Interviewer: The target is the HTH-type transcriptional regulator CmtR, with the sequence MLTCDVRESALARLGRALADPTRCRILVALLDGVCYPGQLASHLGLTRSNVSNHLSCLRGCGLVVASYEGRQVRYALADSHLARALSELVQVVLAVDTGQPCGGEQTTFGDKDDVPASR

The starting binder is SPARELDELARELGFSREDRELFLRIFRGEVPLSEVRRAMRGIFERSKDRSPEIVEDGDFERVHFAAEAFGLSPERIEAISEAFFEVGREVLQ

Modelled complex:
Amino acid sequence: MLTCDVRESALARLGRALADPTRCRILVALLDGVCYPGQLASHLGLTRSNVSNHLSCLRGCGLVVASYEGRQVRYALADSHLARALSELVQVVLAVDTGQPCGGEQTTFGDKDDVPASR
Amino acid sequence: SPARELDELARELGFSREDRELFLRIFRGEVPLSEVRRAMRGIFERSKDRSPEIVEDGDFERVHFAAEAFGLSPERIEAISEAFFEVGREVLQ
């Protein structure tokens, strides 16, 4: 069933997953074909436990699937549409000033620091 | 259940009945964290003739997620999982 609520919920879930820089690094590595947790850990400089924690979150959000091959486990992006979307997203150039925090709560500027303009 | 999952893994790794019980006690918090690595070493050393040649990524994942299912603190989950994997690799080679 593809109601508006389902699509919006899926986007929000994806957004929460992408808000973590480490999960982004893992997702990019998966796009590049690094599918084993040990390889993810070594390639990204993360502990095996840290990788497993993030993979658990990604799996719970529906973004990755695990496949057991005997006593080996490999991870893959859950859906080809997701893989294509992520491959496009990593190429996006954002028209924002670098160095500003992203996604914070809006604050109103009651007093100015040393500049009158507020937006 | 996490206990059943751990027992299945322990059987696959060749742990004796006594060592499967000790393995489970580690996840129940009945082994002080300072002693977990030594307990793991004993288990693997006693089992190595029956064990696979190495501990694999899937074995790590099963230990890690079982520890989560027991509700252990993140620090304890990491310590147990890393001890299991590191000791298993050191002993079994």

Designer: All structures and outcomes here are computed by a prediction model rather than measured, so real binding may differ.

Interviewer: What does Glu61Asp/Glu68Gln do to the binder?

Designer: Predicted binding is reduced. In binder helix 4, Glu61 hydrogen-bonds to target Ser52 and Tyr75, which the shorter Asp only grazes. Position 68 loses its faint contact too. Lost reach is a plausible cause, but the substitutions aren't separated.

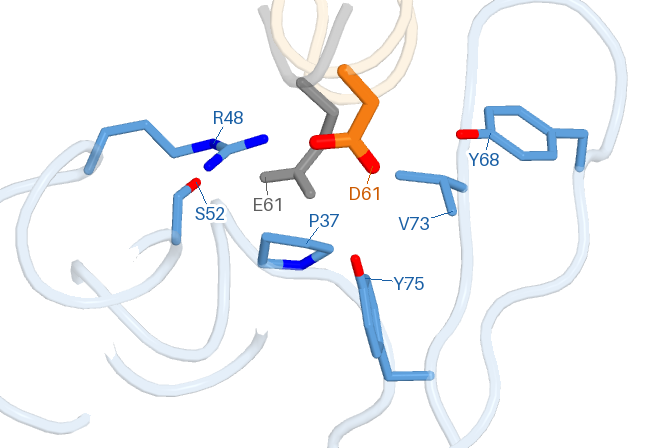
Glu61Asp near target Ser52, Val73 and Tyr75, with the old side chain gray, the new one orange and target residues blue. These views use one predicted model apiece and draw its polar contacts as dashes; some don't hold up in repeat predictions, and the text doesn't count them.

Interviewer: And Asp59Ser/Glu61Asp?

Designer: Predicted binding is about unchanged, and the pose shifts. Binder position 59 gives up its salt bridge to target Arg71, but binder Glu12 and Glu56 form their own, while Asp61 pairs with target Arg48. These new pairings may offset the losses. We keep the starting design.

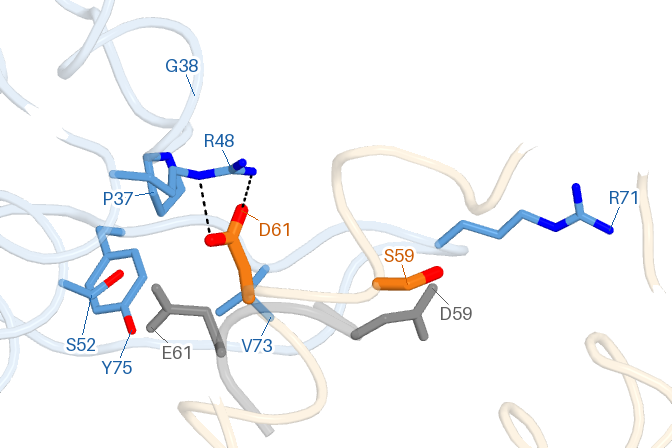
Asp59Ser/Glu61Asp with target Arg48, Ser52 and Arg71.

Interviewer: What about Asp57Tyr/Glu82Tyr?

Designer: That brings a large predicted loss, with no reliable placement of the binder. Its Asp57 had a salt bridge to target Arg48 and a hydrogen bond to the Gly38 backbone, while its Glu82 bonded to the backbone of target Ser49. Bulky, neutral rings probably substitute poorly for one or both acids.

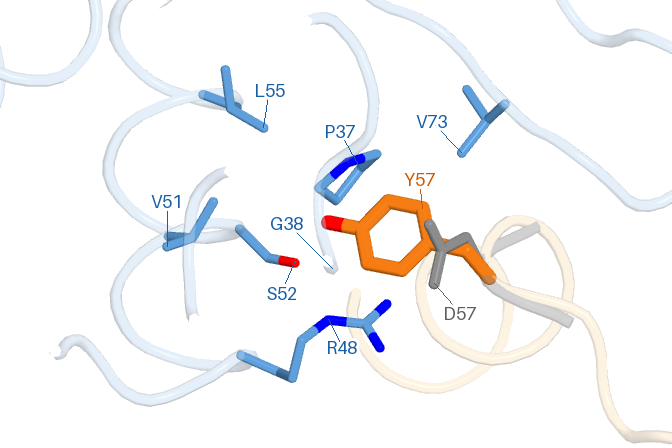
Asp57Tyr, laid onto the earlier pose, near target Pro37, Gly38 and Arg48.

Interviewer: How does Asp59Arg fare alone?

Designer: It is a far poorer predicted binder, and its position is uncertain. The binder's salt bridge to target Arg71 gives way to a like charge. Since the variant with Ser here held its ground, repulsion may matter more than the missing bridge.

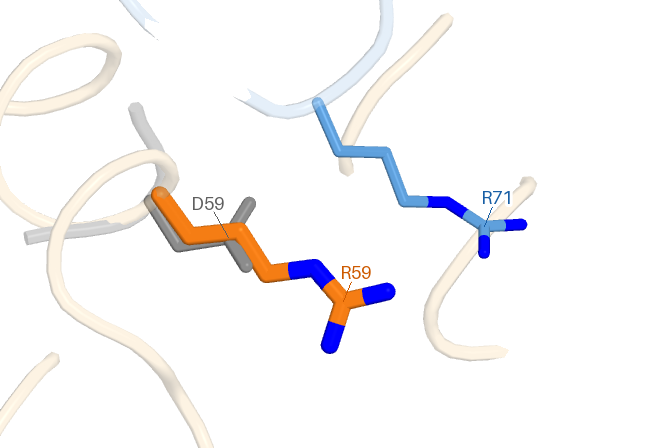
Asp59Arg beside target Arg71.

Interviewer: And Phe60Trp/Glu61Met/Glu68Thr?

Designer: The combination is computed to be highly unfavorable and has no dependable docking arrangement. Binder Phe60 lay against target Arg48 and Ser49, where Trp may be too large, and Met cannot reproduce Glu61's hydrogen bonds. Position 68 had little contact to lose. No single substitution can be blamed.

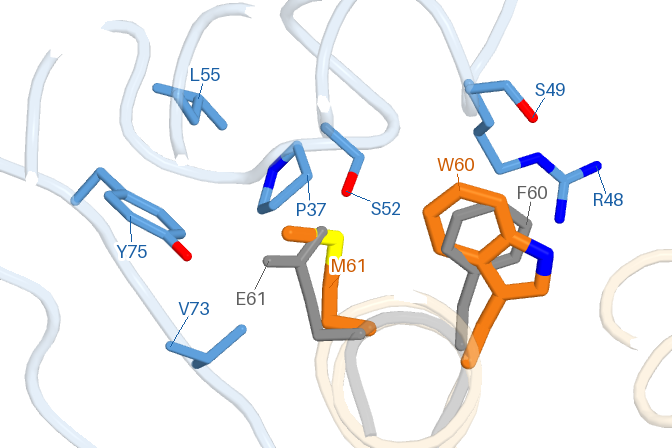
Phe60Trp/Glu61Met near target Arg48, Ser49, Ser52 and Tyr75.

Interviewer: What happens with Ile54Leu?

Designer: Predicted binding is improved, making this the best design so far. This binder loop residue keeps its backbone hydrogen bond to target Arg71, and binder Glu68 gains a hydrogen bond to target Ser56. The effect looks indirect, perhaps a subtle change in how the loop seats helix 4.

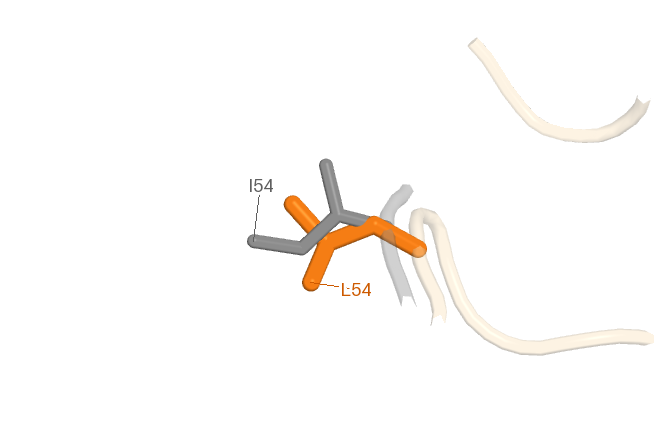
Ile54Leu, with no target residue close enough to draw.

Interviewer: On that background, what about Ser47Leu/Glu68Leu/Arg89Glu?

Designer: Predicted binding is sharply reduced, and the model cannot settle on a pose. Binder Ser47 had no steady target contact, and replacing Arg89 removes a like charge near target Arg48. But Leu68 cannot keep the hydrogen bond to target Ser56, which may account for part of the loss.

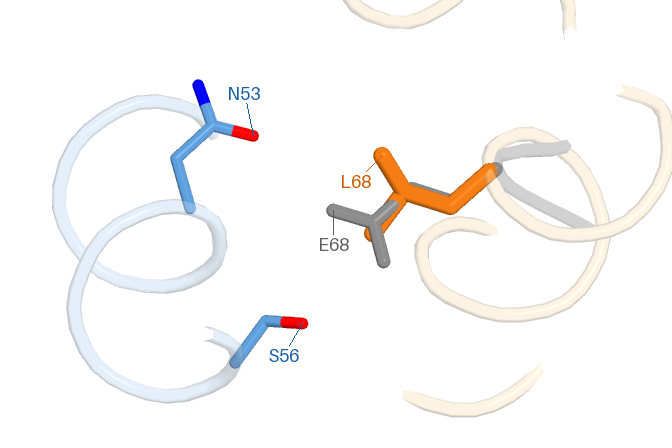
Glu68Leu, laid onto the earlier pose, near target Asn53 and Ser56.

Interviewer: And Pro74Gln?

Designer: There is essentially no predicted change, so it isn't kept. In binder helix 5, Pro74 made no lasting contact, whereas Gln hydrogen-bonds to target Asn53. Binder Glu82 also gains a bond to target Ser49, but Glu61 loses its bond to target Tyr75, possibly evening things out.

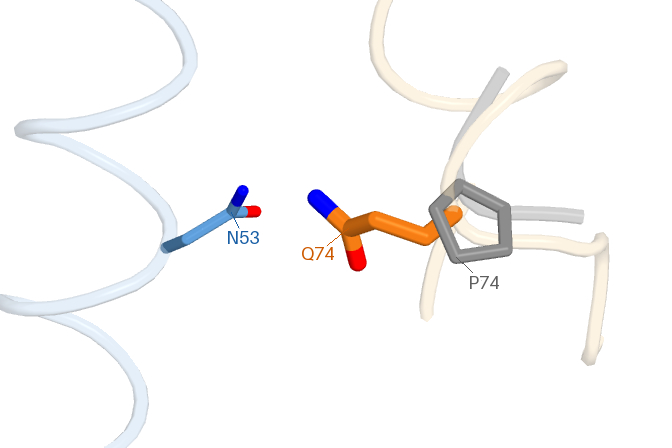
Pro74Gln beside target Asn53.

Interviewer: What if it is paired, as Ser47Leu/Pro74Gln?

Designer: The pair gives a predicted loss. Binder Gln74 again bonds to target Asn53, but binder Pro52 and Phe60 lose contact with target Arg71 and Ser49, respectively. Since Pro74Gln alone was neutral, Ser47Leu looks responsible. It sits in helix 3 without steady target contact, so it may act through the binder's own structure.

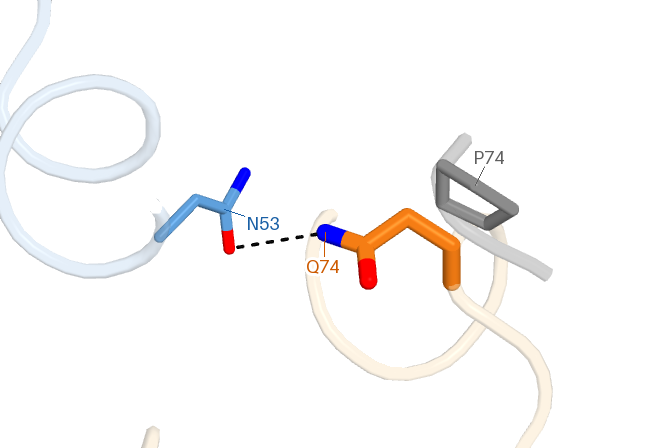
Pro74Gln and target Asn53 in the Ser47Leu/Pro74Gln variant.

Interviewer: How about Phe65Arg/Pro74Gln/Glu78Asn?

Designer: This is a better predicted binder and becomes the best design so far. Binder Asn78 trades Glu's contact with target Ser49 for a hydrogen bond to target Asn53, as Gln74 also bonds there. Amides suit that partner because they both donate and accept hydrogen bonds. Binder Arg65, like the Phe before it, lies against target Arg59, now with a like charge. The amides may outweigh that, though the credit can't be divided.

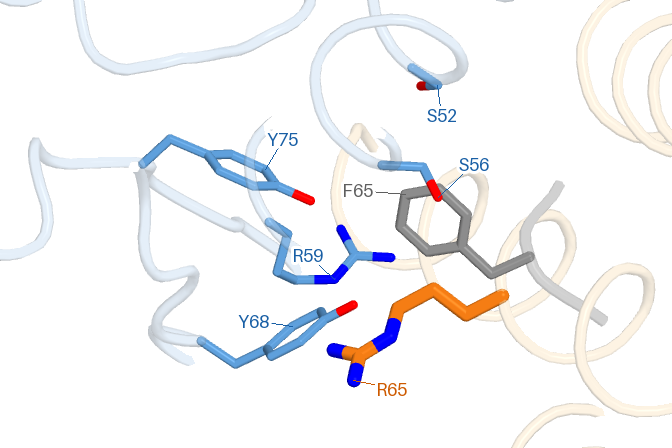
Phe65Arg near target Ser56, Arg59, Tyr68 and Tyr75.

Interviewer: What does Ala10Gly/Ile77Thr do?

Designer: It yields a predicted gain, and both are carried forward. Neither binder position, in helices 1 and 5, steadily touches the target before or after. Binder Gln74 now rests against target Asn53 instead of hydrogen-bonding to it. The contacts don't explain this result.

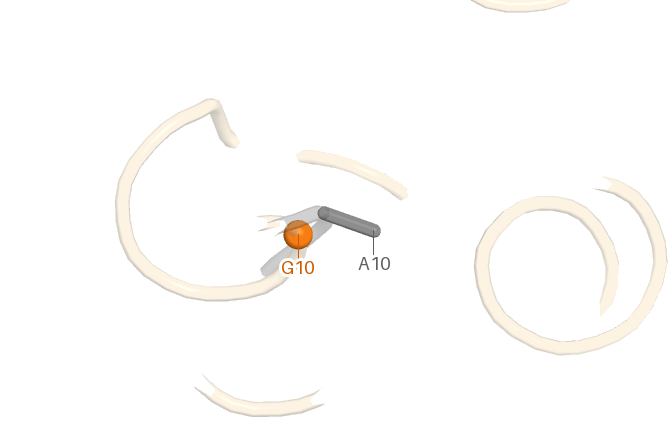
Ala10Gly, with no target residue near enough to show.

Interviewer: And Leu54Phe/Phe60Gln?

Designer: Predicted binding is greatly reduced. Yet binder position 54 keeps its backbone bond to target Arg71, and Gln60 still lies along target Arg48, even adding a hydrogen bond. Contacts alone don't account for it. Losing the ring at 60 or crowding the loop at 54 could be costly.

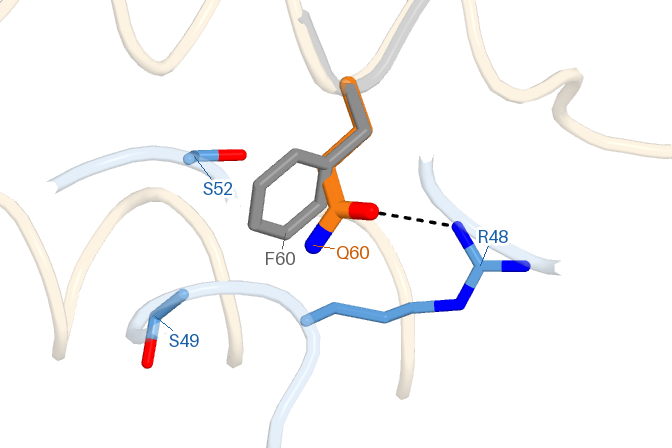
Phe60Gln with target Arg48, Ser49 and Ser52.

Interviewer: What about Phe60Leu/Gln74Pro?

Designer: It is computed to be strongly unfavorable, with no trustworthy pose. Binder Phe60 had covered target Arg48, and Gln74 touched target Asn53. Earlier designs docked with Pro74, so I suspect Leu60, which lacks a flat aromatic face to lay against arginine. That remains an inference.

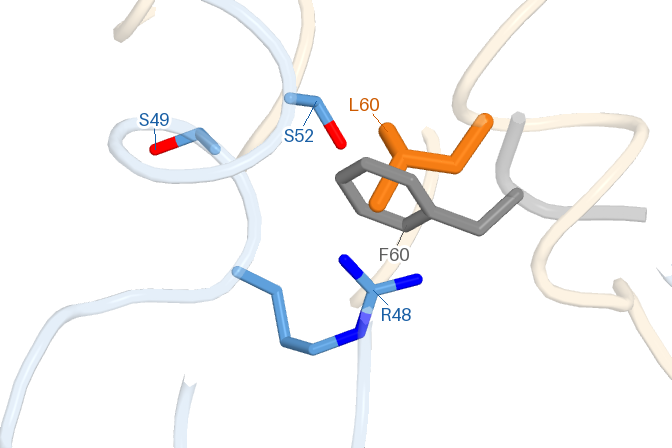
Phe60Leu near target Arg48, Ser49 and Ser52.

Interviewer: And Glu68Leu by itself?

Designer: That makes a poorer predicted binder. In the best design so far, binder Glu68 hydrogen-bonds to target Ser56 and forms a salt bridge with target Arg59. Leu can do neither and only brushes Ser56, suggesting that this polar patch prefers an acid.

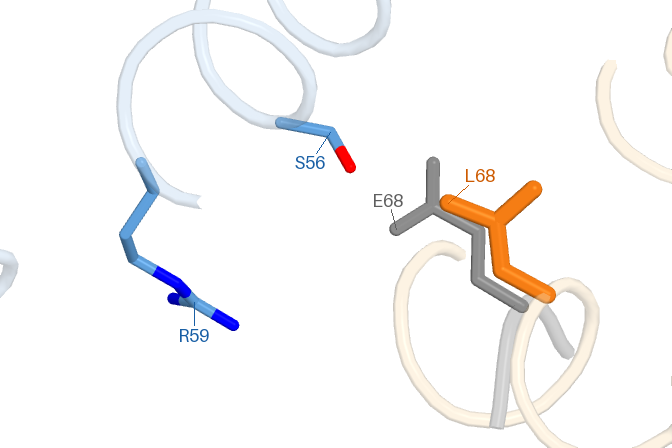
Glu68Leu beside target Ser56 and Arg59.

Interviewer: How does Arg65Phe/Arg89Glu turn out?

Designer: Predicted binding is improved, so this is now the best design so far. The restored binder Phe65 removes a like charge beside target Arg59 and nestles against that residue and target Ala66, Tyr68, Val73 and Tyr75, a largely hydrophobic strand surface. Binder Glu56 gains a salt bridge to target Arg71, though Asp57 and Gly58 each give up contact. Position 89 has no steady contact either way. The ring seems the likelier contributor, but Glu89 could help through overall charge.

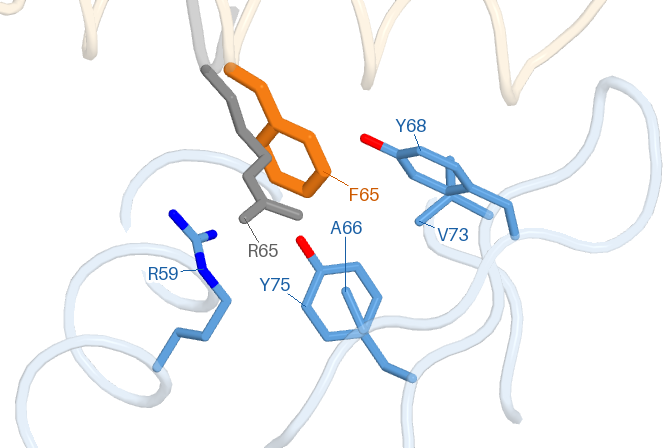
Arg65Phe among target Arg59, Ala66, Tyr68, Val73 and Tyr75.

Interviewer: And Leu54Val/Gln74Phe?

Designer: The result is a predicted loss. Binder Val54 keeps the backbone bond to target Arg71, but Phe74 loses Gln's contact with target Asn53. The salt bridges from binder Glu56 to target Arg71 and binder Glu68 to target Arg59 also disappear. Either substitution might have disturbed the fit.

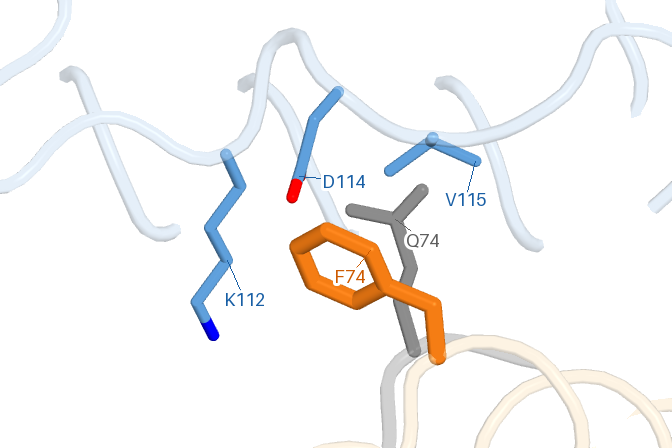
Gln74Phe, with the old binder laid onto the new pose, near target Lys112, Asp114 and Val115.

Interviewer: Which design is best overall?

Designer: The one reached with Arg65Phe/Arg89Glu. It is a far better predicted binder than the start, with a confidently modelled interface, and its net substitutions are Ala10Gly/Ile54Leu/Pro74Gln/Ile77Thr/Glu78Asn/Arg89Glu.

Its sequence is SPARELDELGRELGFSREDRELFLRIFRGEVPLSEVRRAMRGIFERSKDRSPELVEDGDFERVHFAAEAFGLSQERTNAISEAFFEVGEEVLQ

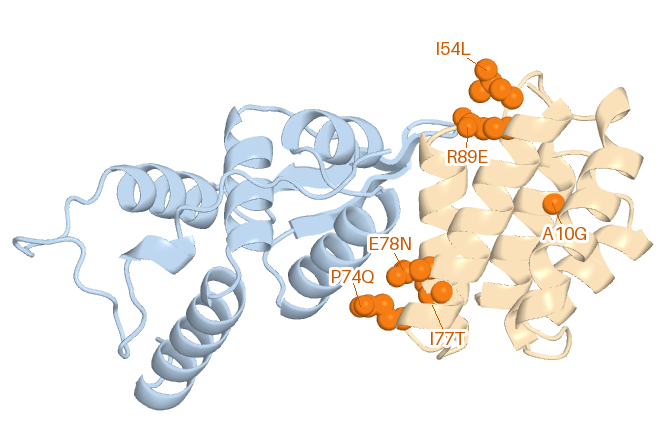
The whole final complex, with the target pale blue, the binder pale orange and side chains that differ from the start as orange spheres.

Interviewer: What does this target want from a binder?

Designer: The predictions favor acids facing its arginines: binder Asp57 and Glu61 at target Arg48, Glu56 and Asp59 at target Arg71, and Glu68 at target Arg59. Binder Glu61 also has the length to reach target Ser52 and Tyr75. Among these acids, they favor Phe60 against target Arg48 and Phe65 on the hydrophobic strand surface.

Polar side chains suit the target's helical face, with binder His64, Gln74 and Asn78 at target Asn53 and binder Glu82 at target Ser49. In the binder's loop, Leu54 is preferred, although its bond to the target comes from the backbone.

The predictions argue against a positive charge at binder position 59 and against Leu at 47 or 68. Replacing Asp57, Phe60 or Glu82 also looks risky, though those changes only appear in combinations. An added hydrogen bond does not guarantee a predicted gain, and positions away from the interface can still matter.